# Editing an antibody Fv against a putative Sphaerotilaceae transcriptional regulator

The binder covered a mostly helical surface of its target, a putative transcriptional regulator from Sphaerotilaceae. Alanines and leucines formed a nonpolar patch there, bordered by charged side chains and exposed loop backbone.

Target sequence: MIQCHVGRLMARDGLRVADVARATGLNRSTVTALARGRATRIELPHVEALCGLLGCTVGDLFEYIADGQQPVLTRSEGERHP

Starting Fv: VH: QVQLQESGPGLVKPSETLSLTCTVSGFDLEDLRVHWVRQAPGKGLEWLGVIWYDGRTNYNTPFTSRLTISVDTSKNQFSLKLSSVTAADTAVYYCAREKAGAFDHWGQGTLVTVSS VL: EIVLTQSPDFQSVTPKEKVTITCRASQSIGALLHWYQQKPDQSPKLLIKHASTLESGIPSRFSGSGSGTDFTLTINSLEAEDAATYYCQQSYSMRKTFGQGTKLEIK

Folding the sequences together gives this model.
């Protein structure tokens, strides 16, 4: 599955749906779908804008999770691996 | 209460390595992004690169062969090394915290002069 | 590389006047443009983020507008303390770039 981290990164930076839509040019319903992990498509220029807004790479926005594994991009207690 | 402070030698000889430290306090350290920006005397601002708290980096293209940015998470210290310096590298060097694309907190800057 | 071109490079202005500074991007950057004030011998200070959002603690005489390629910083009723150099900065790209700066002097 593909885990979308846009919602987590918005919360990290205190960004509301309206803030993201204005900054990136995405409509508000699309931002809401991304934040809730319900989006099924996105245009590459909007992926670039999200990376710029959220200070991250594409791999930080979307994480491939193989069956039976847990997301590695969520915050964990005191541990980080490069 | 967010603070960044640059430190390092003010004078570096040509062809040597410029080495600076940015000490950070008062941040939520999770997902912290620190950027280095410099300003030659009387000139504009020039972005050098970014480091994430997990050690990942991205460097401005002209500096990719000479620049190393690193982090020591046990000390909340970020380091910049710029090798093979010339007079063109004389500048005030800043570290800054990025949030949502903007640099909302800056250190006071430290002047580095490259001179014989 | 995204080039930001500010206008004017320099402006001498009378207190209480309205000042407009522009920033033009070489490509569309959405609203991912930020404005900084830098006084002599000081660090840059964030004024406006995301084209139009005033940073906390910044006087309301500062405002920003624009999206895409054309952006404006406005100082309504200029004060003497506003004498400084102003920079725009884009964050659309991972590699950040700044405009060349606009220096404002009083009188």
């Amino acid at each position: 599955m593909i885990q979308c981290h846009v919602g987590r990164l918005m919360a990290r930076d205190g960004l509301r749906v309206a803030d993201v839509a204005r900054a990136t040019g995405l409509n508000r319903s699309t931002v809401t779908a991304l934040a809730r992990g319900r989006a099924t498509r996105i245009e590459l220029p909007h992926v670039e804008a999200l990376c710029g807004l959220l200070g991250c790479t594409v791999g930080d926005l979307f994480e491939y999770i193989a069956d039976g594994q847990q997301p590695v991009l969520t915050r964990s207690e005191g541990e980080r691996h490069p | 209460q967010v603070q960044l402070q640059e430190s390092g030698p003010g004078l570096v000889k040509p062809s040597e390595t410029l080495s600076l430290t940015c000490t950070v306090s008062g941040f939520d350290l999770e997902d912290l992004r620190v950027h280095w920006v410099r300003q030659a005397p009387g000139k504009g601002l020039e972005w050098l690169g970014v480091i994430w708290y997990d050690g990942r980096t991205n460097y401005n293209t002209p500096f990719t062969s000479r620049l190393t940015i690193s982090v020591d998470t046990s000390k909340n210290q970020f380091s910049l090394k710029l090798s093979s310096v010339t007079a063109a590298d004389t500048a005030v060097y800043y570290c800054a915290r990025e949030k949502a694309g903007a640099f909302d907190h800056w250190g006071q800057g430290t002047l580095v002069t490259v001179s014989s | 590389e995204i080039v930001l071109t500010q206008s004017p490079d320099f402006q001498s202005v009378t207190p209480k006047e309205k000042v407009t500074i522009t920033c033009r991007a070489s490509q569309s950057i959405g609203a991912l443009l930020h404005w900084y004030q830098q006084k002599p011998d000081q660090s840059p200070k964030l004024l406006i983020k995301h084209a139009s959002t005033l940073e906390s603690g910044i006087p309301s005489r500062f405002s920003g507008s624009g999206s895409g390629t054309d952006f404006t910083l406005t100082i309504n009723s200029l004060e003497a303390e506003d004498a400084a150099t102003y920079y725009c900065q884009q964050s659309y790209s991972m590699r950040k770039t700044f405009g060349q700066g606009t220096k404002l002097e009083i009188k």

All structures and binding effects described here were computed, not measured. Numbering is sequential along each chain. Binder residues are marked heavy or light, and unmarked residues belong to the target. Each trial edited the template, meaning the best design up to that point.

## Trial 1

Heavy Glu30Lys/Lys99Tyr was predicted to engage the target more strongly and became the template. In CDR-H3, heavy Tyr99 kept the lysine's contact with Asp13 and added a hydrogen bond to its backbone, while heavy Lys30 gave up a faint contact with Ser76. Heavy Arg33 traded its Asp13 salt bridge for a bond to the Gly55 backbone. Backbone bonding may have helped, but neither edit was tested alone.

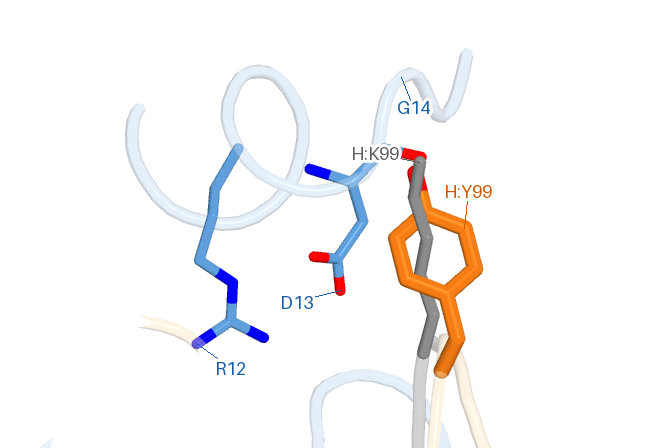
Heavy Lys99Tyr beside Arg12, Asp13 and Gly14, with the old side chain gray, the new one orange and target residues blue. Each close-up shows one of several predicted models, with close polar atoms joined by dashes; the description keeps to bonds found in a majority of the models.

## Trial 2

Introducing heavy Trp52Asn with light Ala31Glu greatly weakened predicted binding. Heavy Trp52 had bonded to the Gly55 backbone and covered Cys56 and Thr57, while light Ala31 had paired backbones with Ala23. No reliable pose emerged, so the lost ring and the charge beside a nonpolar patch were only possible causes.

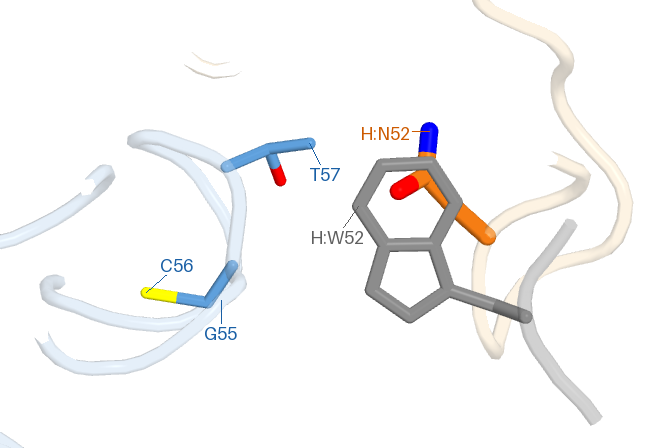
Heavy Trp52Asn overlaid on the template's pose, near Gly55, Cys56 and Thr57.

## Trial 3

Modelling placed light Leu32Trp/Tyr92Leu far below the template. Light Leu32 had nestled against Ala23, Ala49 and Leu53, and light Tyr92 had lain on Glu48 and Ala49 while bonding to the Pro45 backbone. The variant could not be positioned confidently. Tryptophan may have crowded the patch, or leucine may have replaced the flat ring poorly.

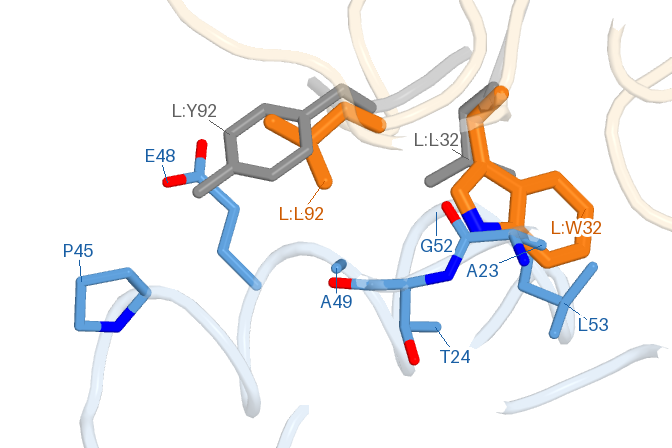
Light Leu32Trp/Tyr92Leu overlaid on the template's pose, near Ala23, Pro45, Glu48, Ala49 and Leu53.

## Trial 4

Heavy Trp52Asn with light Gly30Ile seemed, in the prediction, to bind far less strongly. Light Ile30 reached Thr24, but heavy Asn52 only grazed Thr57 and lacked the tryptophan's Gly55 bond. The pose shifted, and heavy Arg56 lost its salt bridge to Asp60. Together with trial 2, this suggested that the indole anchored the binder.

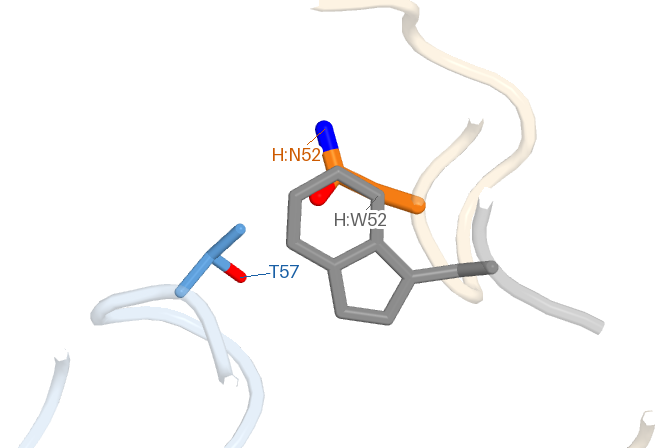
Heavy Trp52Asn near Thr57, with the template overlaid on the new pose.

## Trial 5

The computed result for heavy Gly101Ile with light Ser91Pro was a large loss. Both original residues were small and just brushed Gly52 and Leu53. The variant's pose was uncertain, perhaps because isoleucine lacked room or proline distorted CDR-L3.

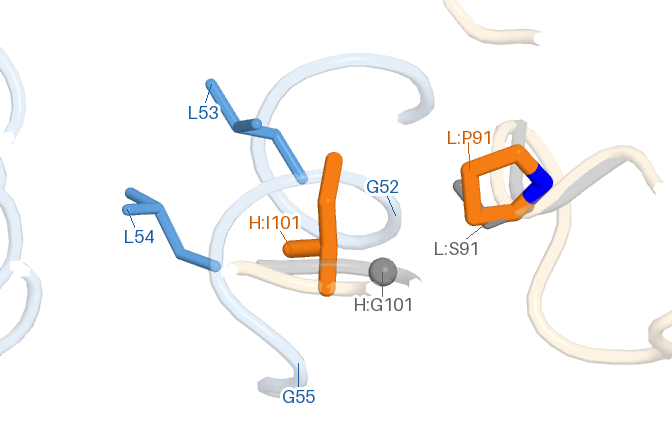
Heavy Gly101Ile and light Ser91Pro overlaid on the template's pose, beside Gly52 through Gly55.

## Trial 6

With heavy Val34Ile and light Arg95Pro, predicted engagement intensified, and both edits were carried forward. Neither position held a steady target contact before or after. Heavy Arg33 moved from Gly55 back to Asp13, and heavy Glu98 bonded to the Gly55 backbone. The benefit was presumably indirect, perhaps through loop shape.

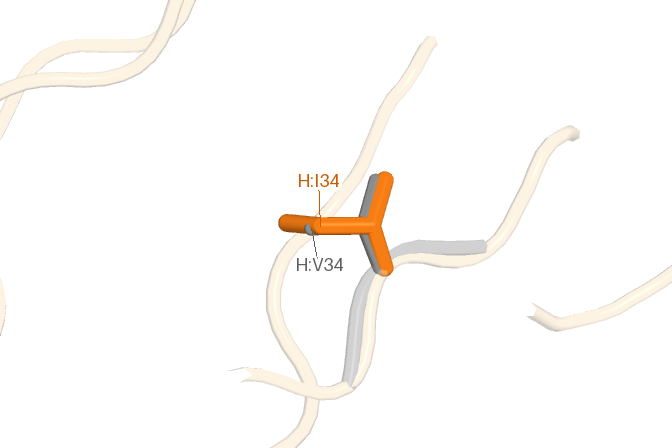
Heavy Val34Ile, with the template overlaid on the new pose and no target residue near enough to draw.

## Trial 7

Adding heavy Trp52Leu and light Tyr92Pro sharply weakened modelled binding. The edits removed two aromatic side chains that combined packing with hydrogen bonds to the target backbone, at Gly55 and Pro45 respectively. Neither replacement side chain could donate such a bond, and no dependable pose was found.

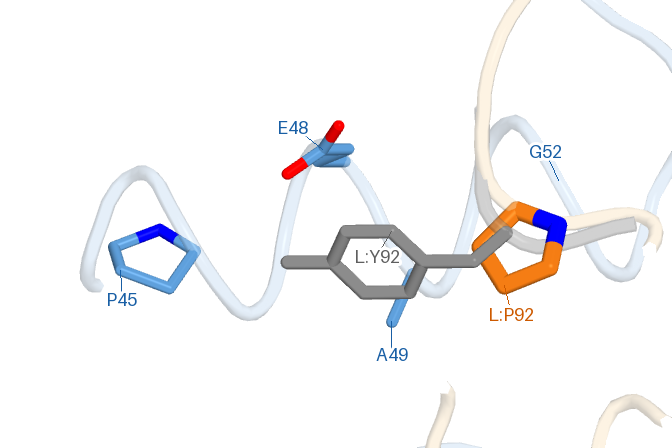
Light Tyr92Pro beside Pro45, Glu48, Ala49 and Gly52.

## Trial 8

The prediction put heavy Asp54Pro with light Ser93Lys far below the template. Light Lys93 turned a glancing contact with Glu48 into a salt bridge, while heavy position 54 had no steady contact in either form. Heavy Arg56 lost its hydrogen bond to Thr57, hinting that proline disturbed CDR-H2, though the contacts hardly explained so large a drop.

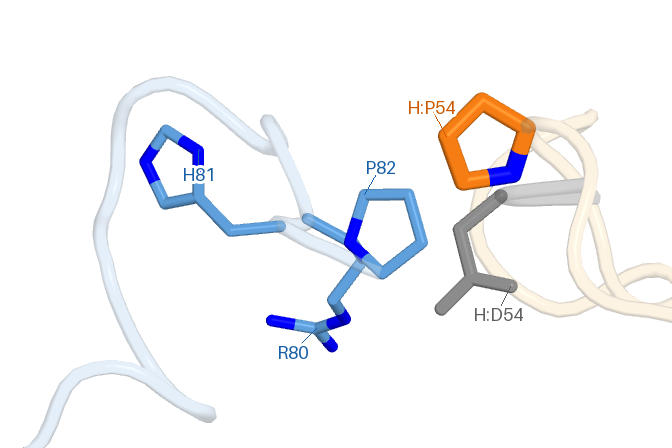
Heavy Asp54Pro with Arg80, His81 and Pro82.

## Trial 9

Heavy Arg33Lys with light Ile29Gln appeared to bind less strongly in the model. Heavy Lys33 bonded to the Leu54 backbone but lost the Asp13 salt bridge while staying near positively charged Arg12. Light Gln29 lost a faint contact with Ala23. CDR-H3 also shed bonds to Asp13, Gly14 and Gly55, so arginine may have supported a wider network.

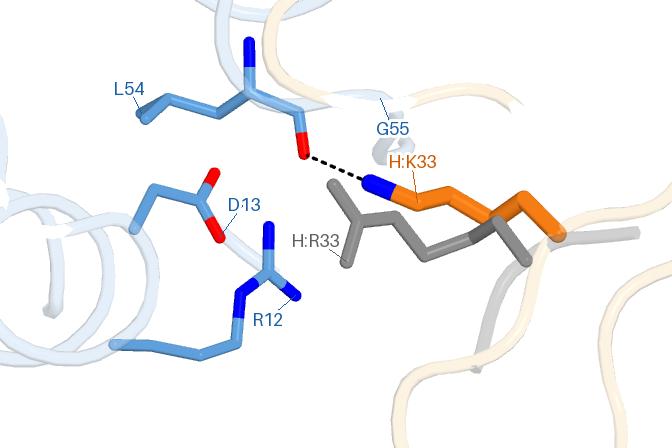
Heavy Arg33Lys among Arg12, Asp13, Leu54 and Gly55.

## Trial 10

For heavy Lys30Thr with light Ser91Tyr, the prediction was a large loss. Heavy Lys30 had only skimmed Ser76 and Glu77, as light Ser91 had Gly52 and Leu53. A bulky ring at the center of the interface seemed the likelier problem, but there was no trustworthy pose to check.

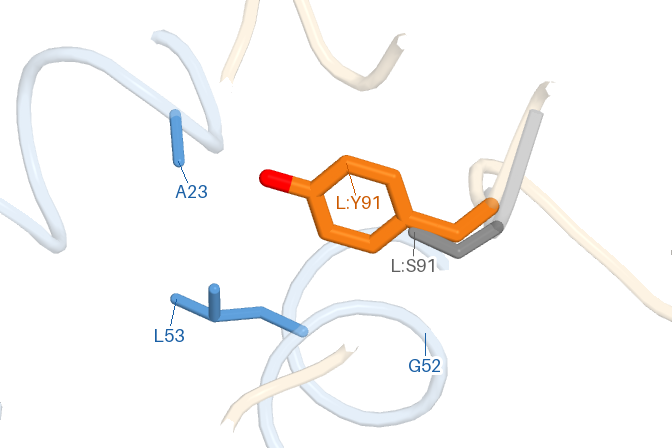
Light Ser91Tyr overlaid on the template's pose, near Ala23, Gly52 and Leu53.

## Trial 11

Modelled engagement by heavy Glu98Tyr/Gly101Met fell steeply. Heavy Glu98 had bonded to the Gly55 backbone, and heavy Gly101 had paired backbones with Leu53. Such a close approach probably left little space for larger side chains, although the variant's placement was unresolved.

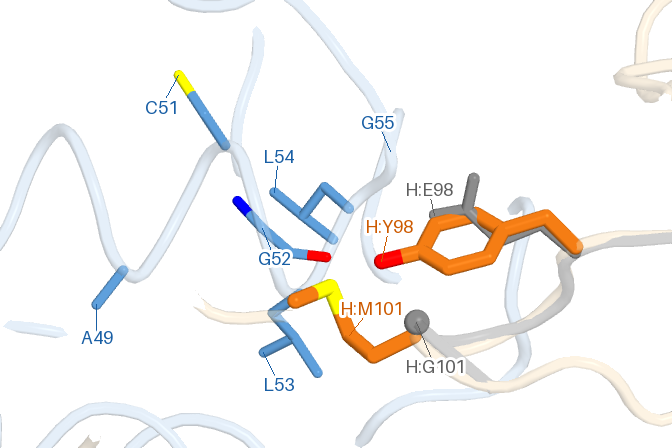
Heavy Glu98Tyr/Gly101Met overlaid on the template's pose, near Ala49 and Cys51 through Gly55.

## Trial 12

Introducing heavy Lys30Asn and light Tyr92His left predicted binding essentially unchanged, and the template stayed. Light His92 still lay on Glu48 and Ala49 but lacked the Pro45 bond, while heavy Asn30 made no steady contact. Ring packing may have sufficed, or new bonds from light His50 to Arg22 and light Ser93 to Glu48 may have compensated.

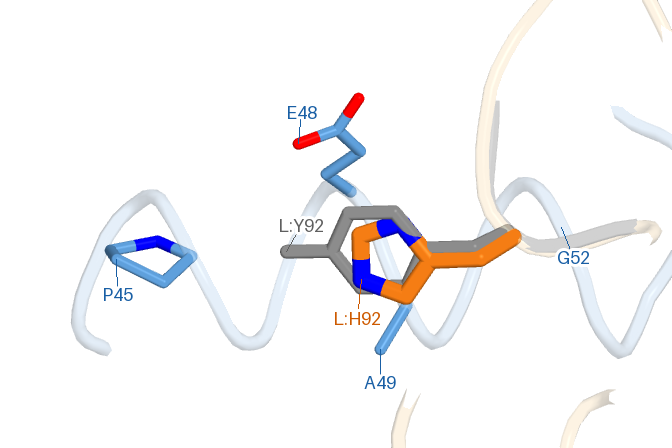
Light Tyr92His beside Pro45, Glu48, Ala49 and Gly52.

## Trial 13

Heavy Arg56Lys/Gly101Asn was computed to fall far below the template. Heavy Arg56 had held Thr57 and Asp60, and heavy Gly101 had met the Leu53 backbone. No convincing pose remained. Lysine preserved the charge, so the lost guanidinium geometry or crowding by asparagine were plausible causes.

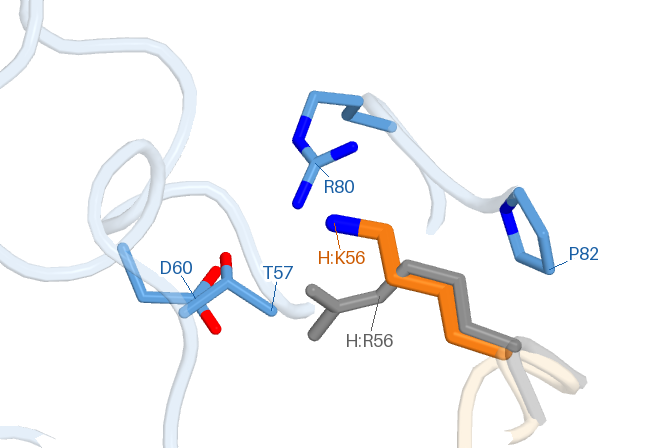
Heavy Arg56Lys overlaid on the template's pose, near Thr57, Asp60, Arg80 and Pro82.

## Trial 14

Heavy Asp28Asn with light Gly30Phe was predicted to bind more strongly and became the template. Where glycine had merely brushed Ala23, light Phe30 spread over Thr24, Pro45, His46 and Ala49. Light Ser93 bonded to Glu48, and heavy Arg33 switched from Asp13 to Gly55. Heavy position 28 had no steady contact either way, making the ring's burial the likelier cause, though it was not isolated.

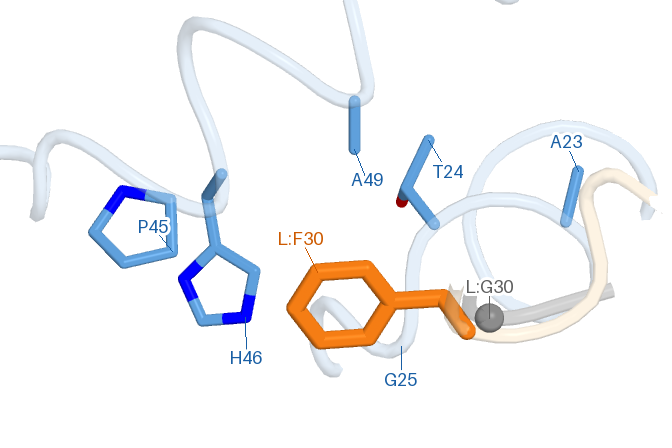
Light Gly30Phe among Ala23, Thr24, Pro45, His46 and Ala49.

## Trial 15

The computed result for heavy Glu98Leu with light Pro95Ile was no real change, and neither edit was kept. Heavy Glu98 by then only grazed the target around Gly55, as did leucine, and light position 95 remained without steady contact. Heavy Arg33 regained Asp13 but lost its Gly55 bond.

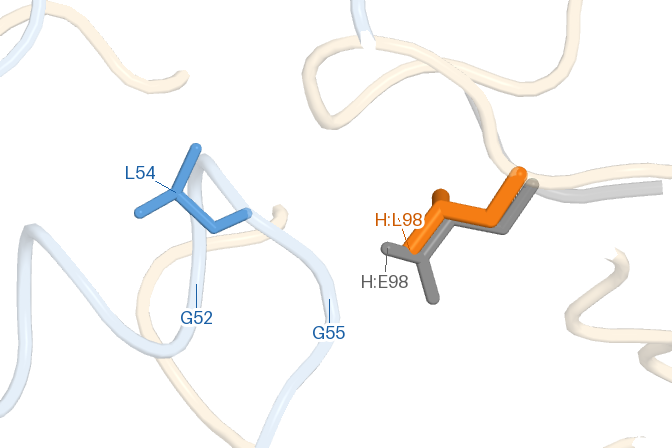
Heavy Glu98Leu near Gly52, Leu54 and Gly55.

## Trial 16

With heavy Arg56Lys and light Tyr92Trp, predicted engagement waned greatly. Heavy Lys56 kept the Asp60 salt bridge but lost the Thr57 bond and sat near like-charged Arg80. Light Trp92 covered Pro45, Glu48 and Ala49 without tyrosine's hydrogen bonds. Preserving charge and aromaticity was apparently insufficient, and either edit could have been responsible.

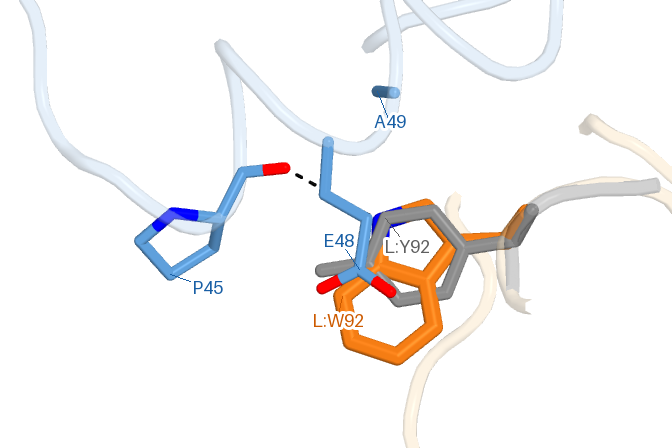
Light Tyr92Trp beside Pro45, Glu48 and Ala49.

## Trial 17

Adding heavy Tyr99Phe and light Leu32Ile left modelled binding about the same, so the template stood. Heavy Phe99 rested on Asp13 without the hydrogen bond, and light Ile32 kept Ala23 and Ala49 but lost Leu53. The hydroxyl thus looked dispensable, although heavy Arg33's renewed Asp13 salt bridge may have offset its loss.

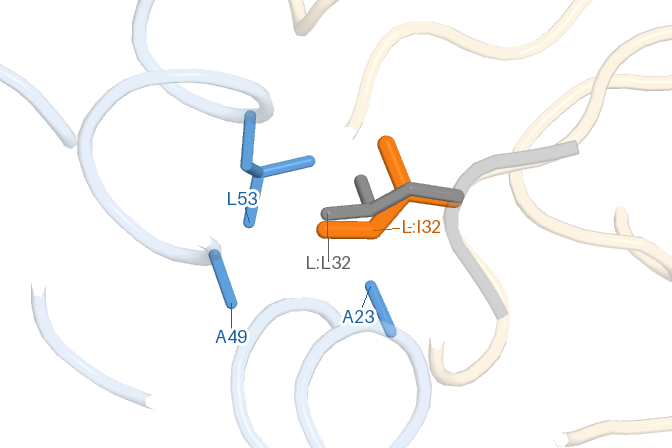
Light Leu32Ile beside Ala23, Ala49 and Leu53.

## Trial 18

Modelling ranked heavy Gly101Tyr with light Tyr92Phe far below the template. Light Phe92 lacked the hydroxyl of a tyrosine that had bonded to Pro45 and Glu48, and heavy Tyr101 put a ring where glycine had met Leu53. The pose was unreliable, but the earlier tolerance of light His92 pointed toward the glycine replacement.

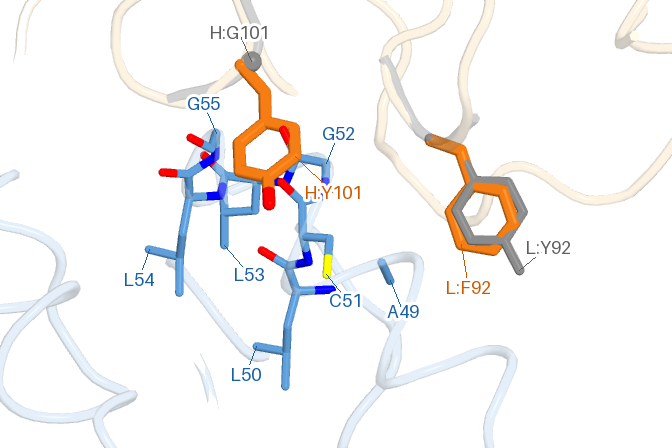
Heavy Gly101Tyr and light Tyr92Phe overlaid on the template's pose, beside Ala49 through Gly55.

## The final design

The best design came from trial 14 and was predicted to bind far better than the start. It carried heavy Asp28Asn/Glu30Lys/Val34Ile/Lys99Tyr and light Gly30Phe/Arg95Pro. Its interface was confidently modelled and also showed a salt bridge from heavy Lys30 to Glu79.

Final Fv: VH: QVQLQESGPGLVKPSETLSLTCTVSGFNLKDLRIHWVRQAPGKGLEWLGVIWYDGRTNYNTPFTSRLTISVDTSKNQFSLKLSSVTAADTAVYYCAREYAGAFDHWGQGTLVTVSS VL: EIVLTQSPDFQSVTPKEKVTITCRASQSIFALLHWYQQKPDQSPKLLIKHASTLESGIPSRFSGSGSGTDFTLTINSLEAEDAATYYCQQSYSMPKTFGQGTKLEIK

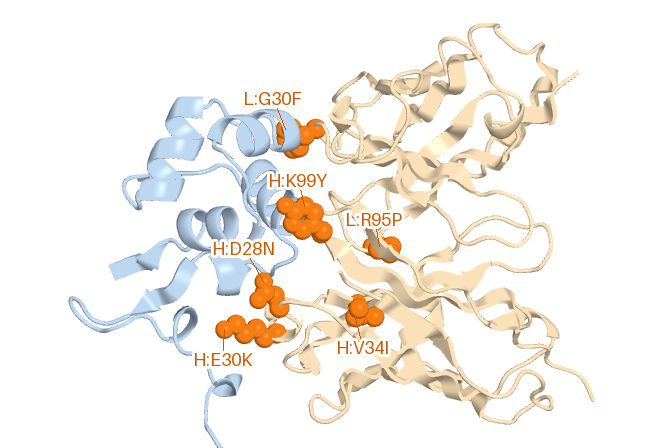
The final complex, with the target pale blue, the binder pale orange and side chains changed from the start as orange spheres.

## What this target wants from a binder

The predictions favored covering the patch around Ala23, Ala49 and Leu53 with nonpolar residues: an aromatic at light 30, alanine at light 31, and leucine or isoleucine at light 32. Tyrosine or histidine at light 92 suited Glu48 and Ala49. Heavy Trp52 and heavy Arg56 held the stretch from Gly55 to Asp60, an aromatic at heavy 99 suited Asp13, and heavy Arg33 could serve either Asp13 or Gly55.

They also favored keeping heavy Gly101 and light Ser91 small opposite Gly52 and Leu53. Every variant replacing either of these, heavy Trp52 or heavy Arg56 fared far worse, as did those with proline at heavy 54 or light 92. Because edits always came in pairs, these are patterns to avoid rather than isolated effects.